# Fitting an antibody to a lipoyl-binding domain

How does an antibody grip a surface where glutamates, greasy side chains and exposed backbone lie side by side? Covering nonpolar groups is usually favorable, but polar neighbors that lose their water need new partners. That is the problem posed by our target, a bacterial lipoyl-binding domain-containing protein.

Every structure here, and every gain, loss or tie, is computed rather than measured.

Target sequence: MAEIINMPRLSDTMEEGTLAKWFKKVGDSVKEGEILAEIETDKATMEFESFHDGVLLHIGIDEGSTAPVDSIIAVIGSKGEDISSIIKVVV

Starting antibody Fv: VH: QVQLVQSGAEVKKPGSSVKVSCKASGGTSTKLAISWVRQAPGQGLEWMGGIFPVYGTINYAQKFQGRVTITADESTSTAYMELSSLRSEDTAVYYCARLRLYQSTIIMSVWGQGTTVTVSS VL: QSVLTQPPSVSEAPRQRVTISCSGSSSKVAGWYINWYQQLPGKAPKLLIYYNDRRASGVSDRFSGSKSGTSASLAISGLQSEDEADYYCAAFDQDLIAFVFGGGTQLTVL

Co-folded model of the target and the binder:
């Protein structure tokens, strides 16, 4: 089952976060606990890690870009998994 | 896989201090995120405080504010919890637990083996 | 006095299903994500369920979690003697940057 990863809300006043750096690209294998990206907020630069083994199927925000809280930033799932319904809904 | 190894058991007198260490290994994170939880004999789990890199802070439960100090040595991946002015009711097992961000919440994931601290005269 | 209230104990026969409740006394709990920990006798706690209903890696699908409003539940199906343990619900309070534990529930498999 694909996991949708959203821009986290770290405070009630946070409206957006910046994707500072990607360490993975679409198609890469990921292991549980592996650091996928750095996200920059007004409080800190934080490491974003995977909670699952899988494949990075989709990146929703480019490195250096800012996105609202709750935006899809990544989708992790099984190799070749169809995520078209997930991507279509979020657009 | 992250593992947490704590320092050994301590026997302390009332009024003294104890410092417990928690060494993390096996992870890829460059940030040490650790929570401290204690459990008195026959009692439930009680949160004491933790290091929260996601928030850029170290925070303490109000009950322990002023008596507990939590620190980290990033070069050795080791967190420390020091509890001062010990009383008999501080007799407990002290656990460290690794903190992870999941979506918008923080989770205590992997736990250390526990450190028994006995406070008696 | 806990914000998260659990029954002190529950029991059920082998191979049956049991649920353990975790009730929030504050409306804030509706916005929290409940985690569940198993503590076997003499052992450190182990994460079972996070984010209300996600199983931690290596946890049997006999364990499931759910939440509705301020009430959460841990269900264990196909009970086995090795499930005898204390079970704690917990949550992170983002406003206080603090964790809250339930009082714990002792499960006996009879």
């Amino acid at each position: 089952m694909a996991e949708i990863i959203n821009m986290p809300r770290l405070s009630d006043t946070m409206e957006e976060g910046t994707l500072a750096k990607w360490f993975k690209k679409v198609g890469d294998s990921v292991k549980e606990g592996e650091i996928l990206a750095e996200i920059e907020t007004d409080k800190a630069t934080m490491e974003f890690e995977s909670f699952h083994d899988g494949v990075l199927l989709h990146i929703g925000i480019d490195e250096g870009s800012t996105a609202p809280v709750d935006s899809i930033i990544a989708v992790i799932g099984s190799k070749g998994e169809d995520i078209s319904s997930i991507i279509k809904v979020v657009v | 896989q992250v593992q947490l190894v704590q320092s050994g058991a301590e026997v302390k007198k009332p009024g003294s201090s104890v410092k417990v260490s928690c060494k993390a290994s096996g992870g890829t994170s460059t940030k040490l995120a650790i929570s401290w939880v204690r459990q008195a004999p026959g009692q439930g789990l009680e949160w004491m405080g933790g290091i929260f890199p996601v928030y850029g802070t170290i925070n303490y439960a109000q009950k322990f504010q002023g008596r507990v100090t939590i620190t980290a040595d990033e070069s050795t991946s080791t967190a420390y919890m020091e509890l001062s002015s010990l009383r008999s009711e501080d007799t407990a097992v002290y656990y460290c637990a690794r903190l992870r961000l999941y979506q918008s919440t923080i989770i205590m994931s992997v736990w250390g083996q526990g450190t028994t601290v006995t406070v008696s005269s | 006095q806990s914000v998260l209230t659990q029954p002190p104990s529950v029991s059920e026969a082998p191979r049956q299903r049991v649920t353990i409740s975790c009730s929030g006394s504050s409306s804030k709990v509706a916005g929290w994500y409940i985690n569940w920990y198993q503590q076997l006798p003499g052992k450190a706690p182990k994460l079972l369920i996070y984010y209300n209903d996600r199983r931690a890696s290596g946890v049997s699908d006999r364990f499931s979690g759910s939440k509705s409003g301020t009430s959460a539940s841990l269900a264990i199906s196909g009970l086995q003697s090795e499930d005898e343990a204390d079970y704690y619900c917990a949550a992170f309070d983002q406003d206080l940057i603090a964790f809250v534990f339930g009082g714990g529930t002792q499960l006996t498999v009879l």

Numbering runs sequentially along each chain. Each mutant is built on, and compared with, the best design so far: the baseline.

## The heavy-chain loops and their light-chain neighbors

Problem: Heavy-chain Thr28 grazes target Gly33, Glu34 and Ile35, while heavy-chain Pro53 grazes target Ala44. Is T28E+P53L a good or bad idea for binding?

Solution: Good: predicted affinity rises, and this becomes the baseline. Glu28 packs against target Glu34 and Ile35 and hydrogen-bonds to the latter's backbone, perhaps outweighing the like charges. Leu53 remains peripheral, and heavy-chain Thr30 loses its hydrogen bonds to target Glu47.

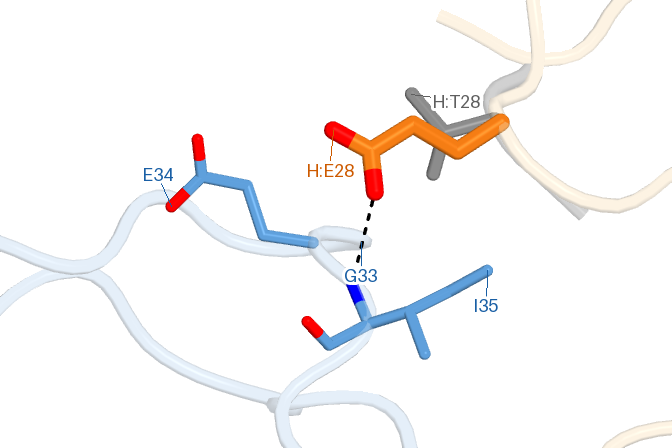
Heavy-chain T28E, with the old side chain gray, the new one orange, and target Gly33, Glu34 and Ile35 blue. Only one of the repeated predictions is pictured each time, with dashes for its possible hydrogen bonds; the text follows the consensus of the predictions, so the two can differ.

Problem: Heavy-chain Glu28 rests on target Glu34 and Ile35, and heavy-chain Arg100 forms salt bridges with target Glu32 and Glu49. Would E28T+R100M be preferred over the baseline?

Solution: No, the baseline is predicted to bind better. Thr28 keeps the backbone hydrogen bond, while Met100 packs against target Glu49 and Phe51. Packing probably cannot replace the charge pairing.

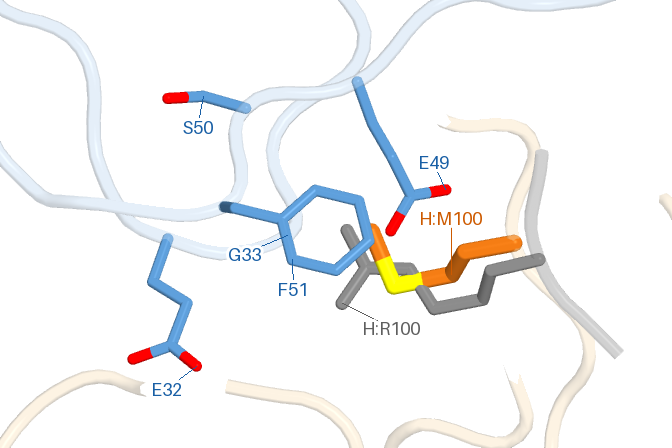
Heavy-chain R100M with target Glu32, Glu49 and Phe51.

Problem: Heavy-chain Tyr55 brushes target Leu10 and Lys43, and light-chain Arg54 brushes target Glu3. How does binding shift, if at all, with Y55R+R54Y?

Solution: Sharply downward, in the model. Arg55 pairs with target Glu40 and Tyr54 has no steady contact. The pose shifts, and heavy-chain Val54 leaves target Leu10 and Met46, possibly costing more than the salt bridge earns.

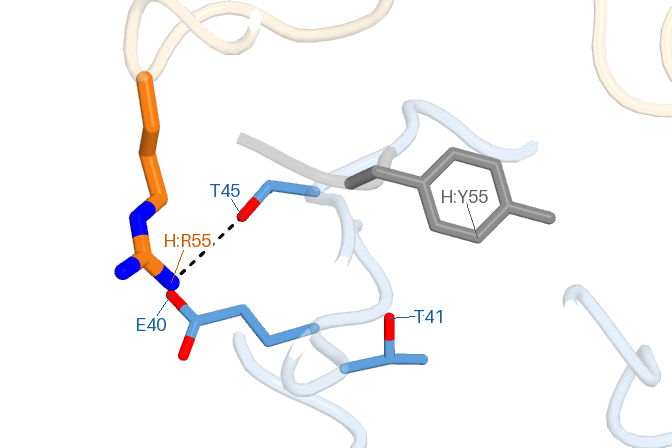
Heavy-chain Y55R with target Glu40, Thr41 and Thr45, the old binder overlaid on the new pose.

Problem: Heavy-chain Val54 covers target Leu10 and Met46, while light-chain Tyr50 meets target Phe51 and hydrogen-bonds to His52. Will V54L+Y50S engage the target more strongly?

Solution: No, far less strongly, by prediction. Leu54 keeps both partners, but Ser50 hardly reaches target Phe51, and heavy-chain Arg100 loses target Glu32. The missing aromatic ring is a plausible cause.

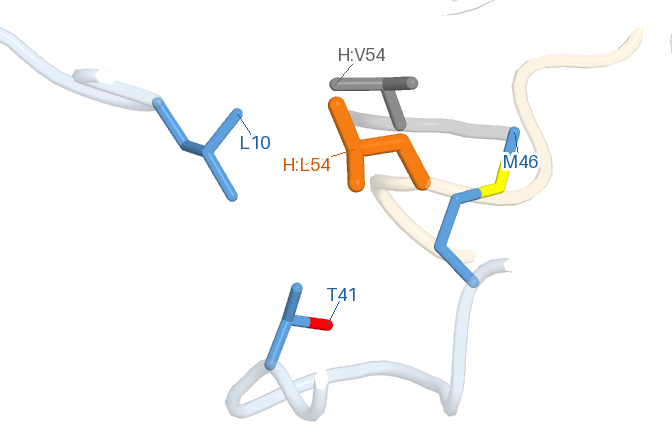
Heavy-chain V54L with target Leu10 and Met46.

Problem: Heavy-chain Glu28 bonds to target Ile35, and heavy-chain Tyr55 skims target Leu10 and Lys43. Would you expect E28I+Y55M to loosen the hold?

Solution: Yes, the modelled hold loosens. Ile28 makes no lasting contact, and Met55 only skims target Leu10. Losing the polar side chain at heavy-chain position 28 may contribute.

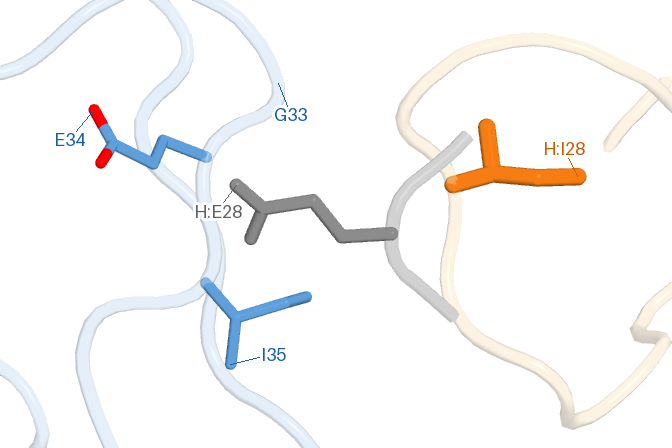
Heavy-chain E28I with target Gly33, Glu34 and Ile35.

Problem: Light-chain Tyr50 contacts target Phe51 and His52, and light-chain Gln94 hydrogen-bonds to the backbone of target Arg9 and Leu10. Y50L+Q94A: good idea or bad?

Solution: Bad: predicted binding drops. Leu50 still covers target Phe51, but neither new side chain can hydrogen-bond, which likely explains the loss.

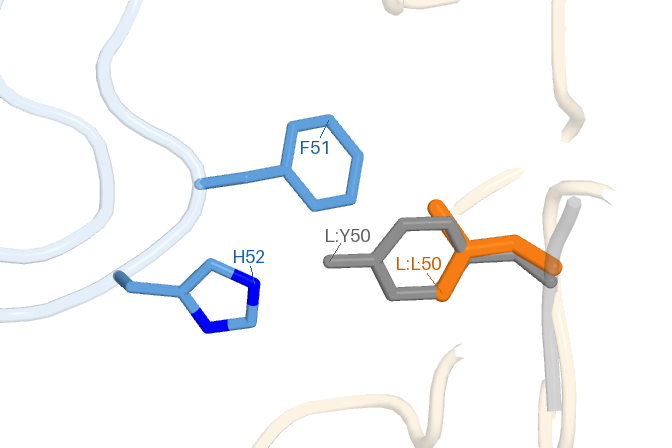
Light-chain Y50L with target Phe51 and His52.

## In and around CDR-H3

Problem: Heavy-chain Leu101 sits against target Pro8 and Met46, and heavy-chain Ser104 bonds to target Arg9's backbone. Would L101E+S104E be preferred over the baseline?

Solution: No, the baseline's computed binding is far better. Glu101 retains only target Met46, and Glu104 loses the backbone bond and approaches target Asp70. Charge on a nonpolar patch and repulsion between acids could both hurt.

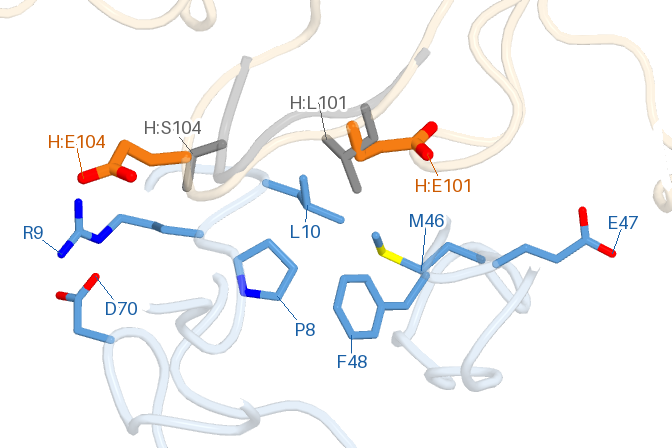
Heavy-chain L101E+S104E with target Pro8, Arg9, Met46 and Asp70.

Problem: Heavy-chain Val54 touches target Leu10 and Met46, while heavy-chain Arg100 bridges target Glu32 and Glu49. Which way, if any, does V54I+R100N move binding?

Solution: The prediction moves downward. Ile54 preserves the packing and Asn100 touches target Phe51, so the missing salt bridges are the likelier cause.

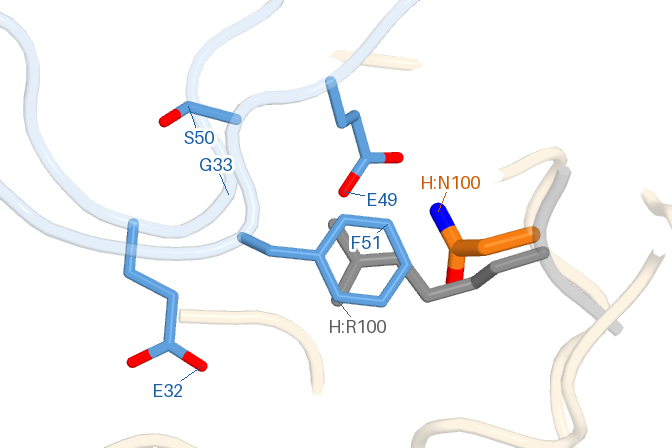
Heavy-chain R100N with target Glu32, Glu49 and Phe51.

Problem: Heavy-chain Ser29 hydrogen-bonds to target Glu47, and heavy-chain Gln103 to the backbone of target Ile4 and Asn6. Will S29T+Q103H engage more strongly?

Solution: No, about as strongly in the model, so the baseline stays. Thr29 keeps its hydroxyl's bond, while His103 makes only glancing contacts, suggesting that the glutamine's bonds are dispensable here.

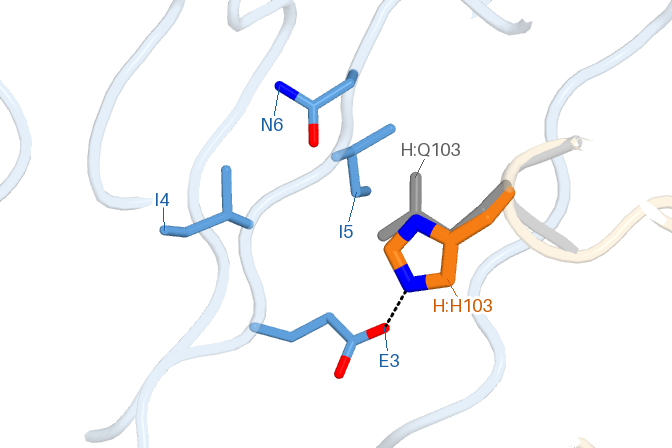
Heavy-chain Q103H with target Glu3, Ile4 and Asn6.

Problem: Heavy-chain Arg98 forms a salt bridge with target Glu49, and light-chain Arg54 grazes target Glu3. Would you expect R98E+R54V to loosen the hold?

Solution: Yes, the predicted hold loosens greatly. Neither replacement contacts the target steadily. Reversing a charge that faced a glutamate probably does much of the damage.

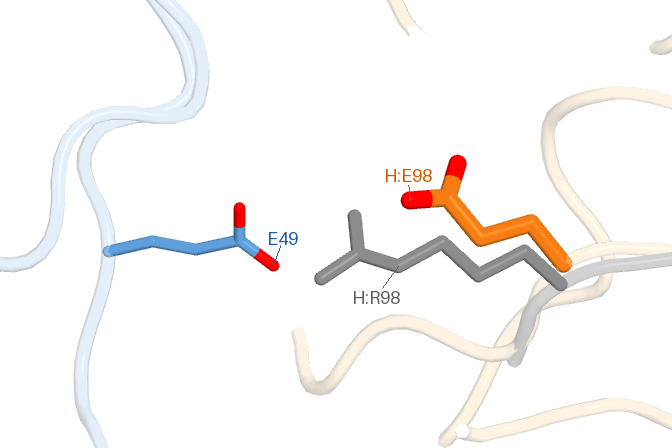
Heavy-chain R98E with target Glu49.

Problem: Heavy-chain Tyr102 and Ile107 both lean on target Phe51, and the tyrosine hydrogen-bonds to target Glu3. Is Y102T+I107E a good or bad idea?

Solution: Bad: computed binding drops steeply. The antibody cannot be placed reliably, so its new contacts are unknown. Removing nonpolar cover from target Phe51 is a reasonable suspect.

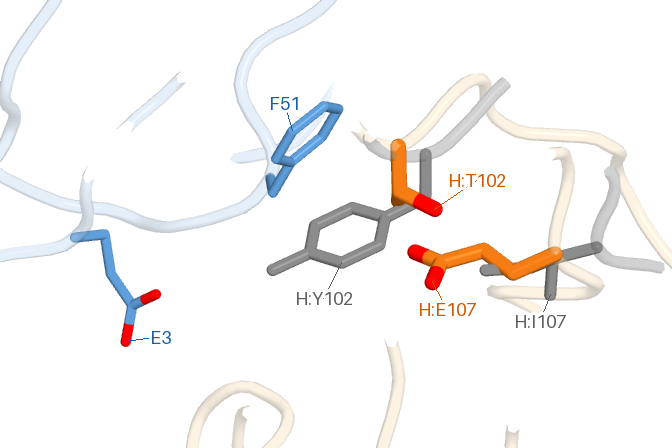
Heavy-chain Y102T+I107E with target Glu3 and Phe51.

## Along the target's Thr45–Glu49 strand and nearby loops

Problem: Heavy-chain Leu53 just reaches target Ala44, as light-chain Arg54 does target Glu3. Would L53Q+R54K be preferred over the baseline?

Solution: Yes, it is predicted to bind better and becomes the baseline. Gln53 hydrogen-bonds to target Thr45's backbone, and heavy-chain Thr30 and Lys31 regain target Glu47. Lys54 has no stable contact, so the gain may come from the amide settling the antibody against this strand.

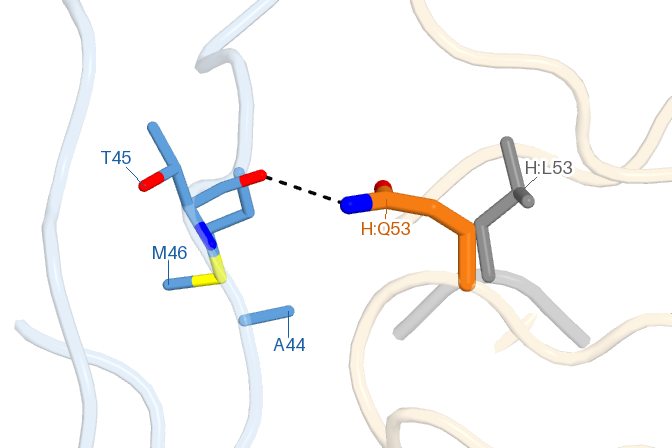
Heavy-chain L53Q with target Ala44, Thr45 and Met46.

Problem: Heavy-chain Ser29 bonds to target Glu47, and heavy-chain Arg100 pairs with target Glu32 and Glu49. How does binding shift, if at all, with S29R+R100I?

Solution: Downward, by prediction. Arg29 gains a salt bridge to target Glu49, while Ile100 offers only packing. A positive charge elsewhere apparently cannot stand in for Arg100.

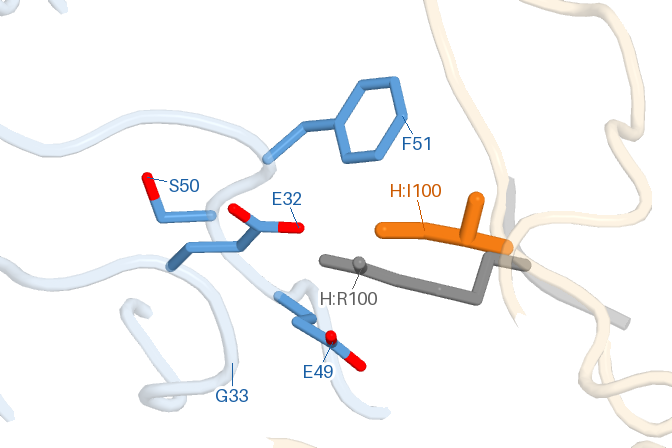
Heavy-chain R100I with target Glu32, Glu49 and Phe51.

Problem: Heavy-chain Tyr102 spans target Glu3 and Phe51, and heavy-chain Ser104 bonds to target Arg9's backbone. Will Y102S+S104F engage more strongly?

Solution: No, modelled binding is far weaker. Ser102 keeps target Phe51 but loses Glu3, and Phe104 merely brushes target Arg9. The first position may need reach, and the second a small hydrogen-bonding group.

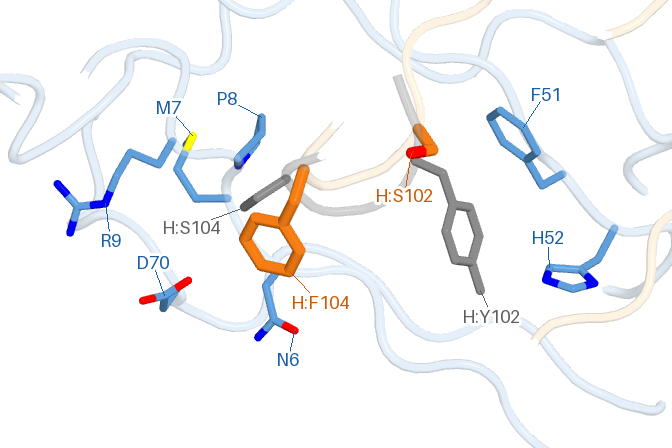
Heavy-chain Y102S+S104F with target Pro8, Arg9 and Phe51.

Problem: Heavy-chain Arg100 bridges target Glu32 and Glu49, and light-chain Tyr50 lies against target Phe51. Would you expect R100H+Y50N to loosen the hold?

Solution: Yes, greatly, according to the model. Both replacements still touch target Phe51, but the salt bridges vanish. Histidine, shorter and mostly neutral, is likely a poor substitute for arginine.

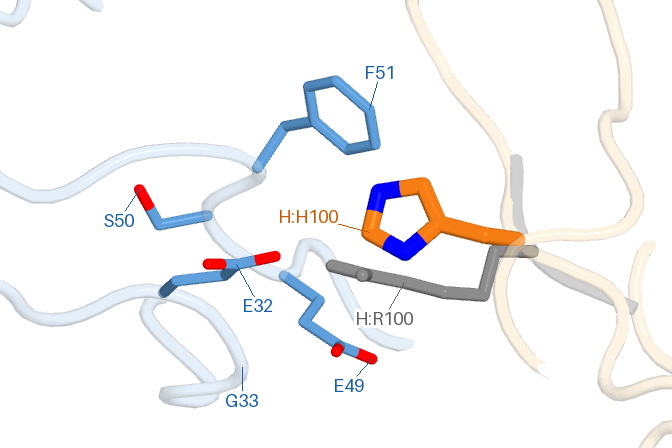
Heavy-chain R100H with target Glu32, Glu49 and Phe51.

Problem: Heavy-chain Glu28 and Gln53 bond to the backbone of target Ile35 and Thr45, respectively. E28T+Q53P: good idea or bad?

Solution: Bad: predicted binding falls sharply, and both bonds give way to faint contacts. This restores the starting heavy chain while keeping light-chain Lys54, suggesting that the heavy-chain pair supplies most of the improvement.

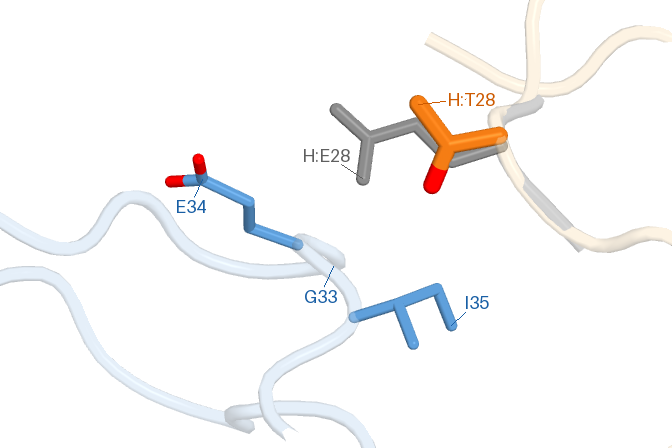
Heavy-chain E28T with target Gly33, Glu34 and Ile35.

Problem: Heavy-chain Thr30 hydrogen-bonds to target Glu47, and heavy-chain Arg100 pairs with target Glu32 and Glu49. Would T30S+R100M be preferred over the baseline?

Solution: No, the baseline is expected to bind far better. Ser30 keeps its bonds, but Met100 forms no salt bridges, and heavy-chain Gln53 loses its bond to target Thr45. The missing charge again looks important.

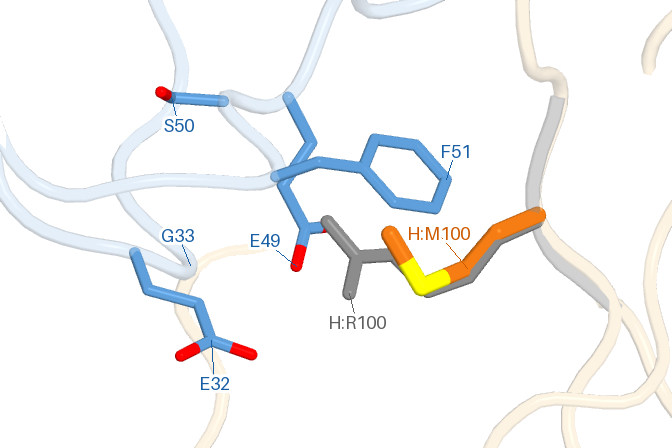
Heavy-chain R100M with target Glu32, Glu49 and Phe51.

## The whole interface

The best design carries heavy-chain T28E+P53Q and light-chain R54K. It is predicted to bind far better than the start, with a confidently modelled interface.

Final sequence: VH: QVQLVQSGAEVKKPGSSVKVSCKASGGESTKLAISWVRQAPGQGLEWMGGIFQVYGTINYAQKFQGRVTITADESTSTAYMELSSLRSEDTAVYYCARLRLYQSTIIMSVWGQGTTVTVSS VL: QSVLTQPPSVSEAPRQRVTISCSGSSSKVAGWYINWYQQLPGKAPKLLIYYNDKRASGVSDRFSGSKSGTSASLAISGLQSEDEADYYCAAFDQDLIAFVFGGGTQLTVL

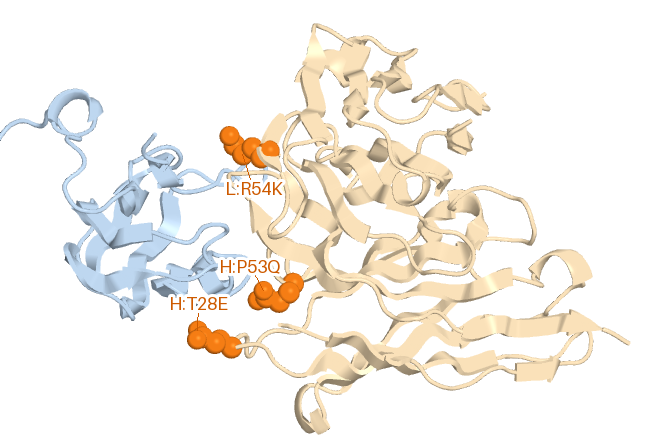
The final complex, with the target pale blue, the binder pale orange, and side chains that differ from the start as orange spheres.

Mutations came in pairs, so lessons about single positions are inferences. The predictions favor arginines at heavy-chain 98 and 100, facing target Glu49 and, for Arg100, also Glu32. They favor nonpolar cover on both greasy patches: heavy-chain Val54 and Leu101 over target Pro8, Leu10 and Met46, and heavy-chain Tyr102 and Ile107 with light-chain Tyr50 around target Phe51.

Around these, they favor polar side chains that reach the target's backbone, namely heavy-chain Glu28, Gln53 and Ser104 and light-chain Gln94. Heavy-chain positions 29 and 103 allow some latitude. The changes to avoid, by these predictions, are replacing either arginine, shrinking the tyrosines beside target Phe51, and putting glutamate into the contact positions of CDR-H3.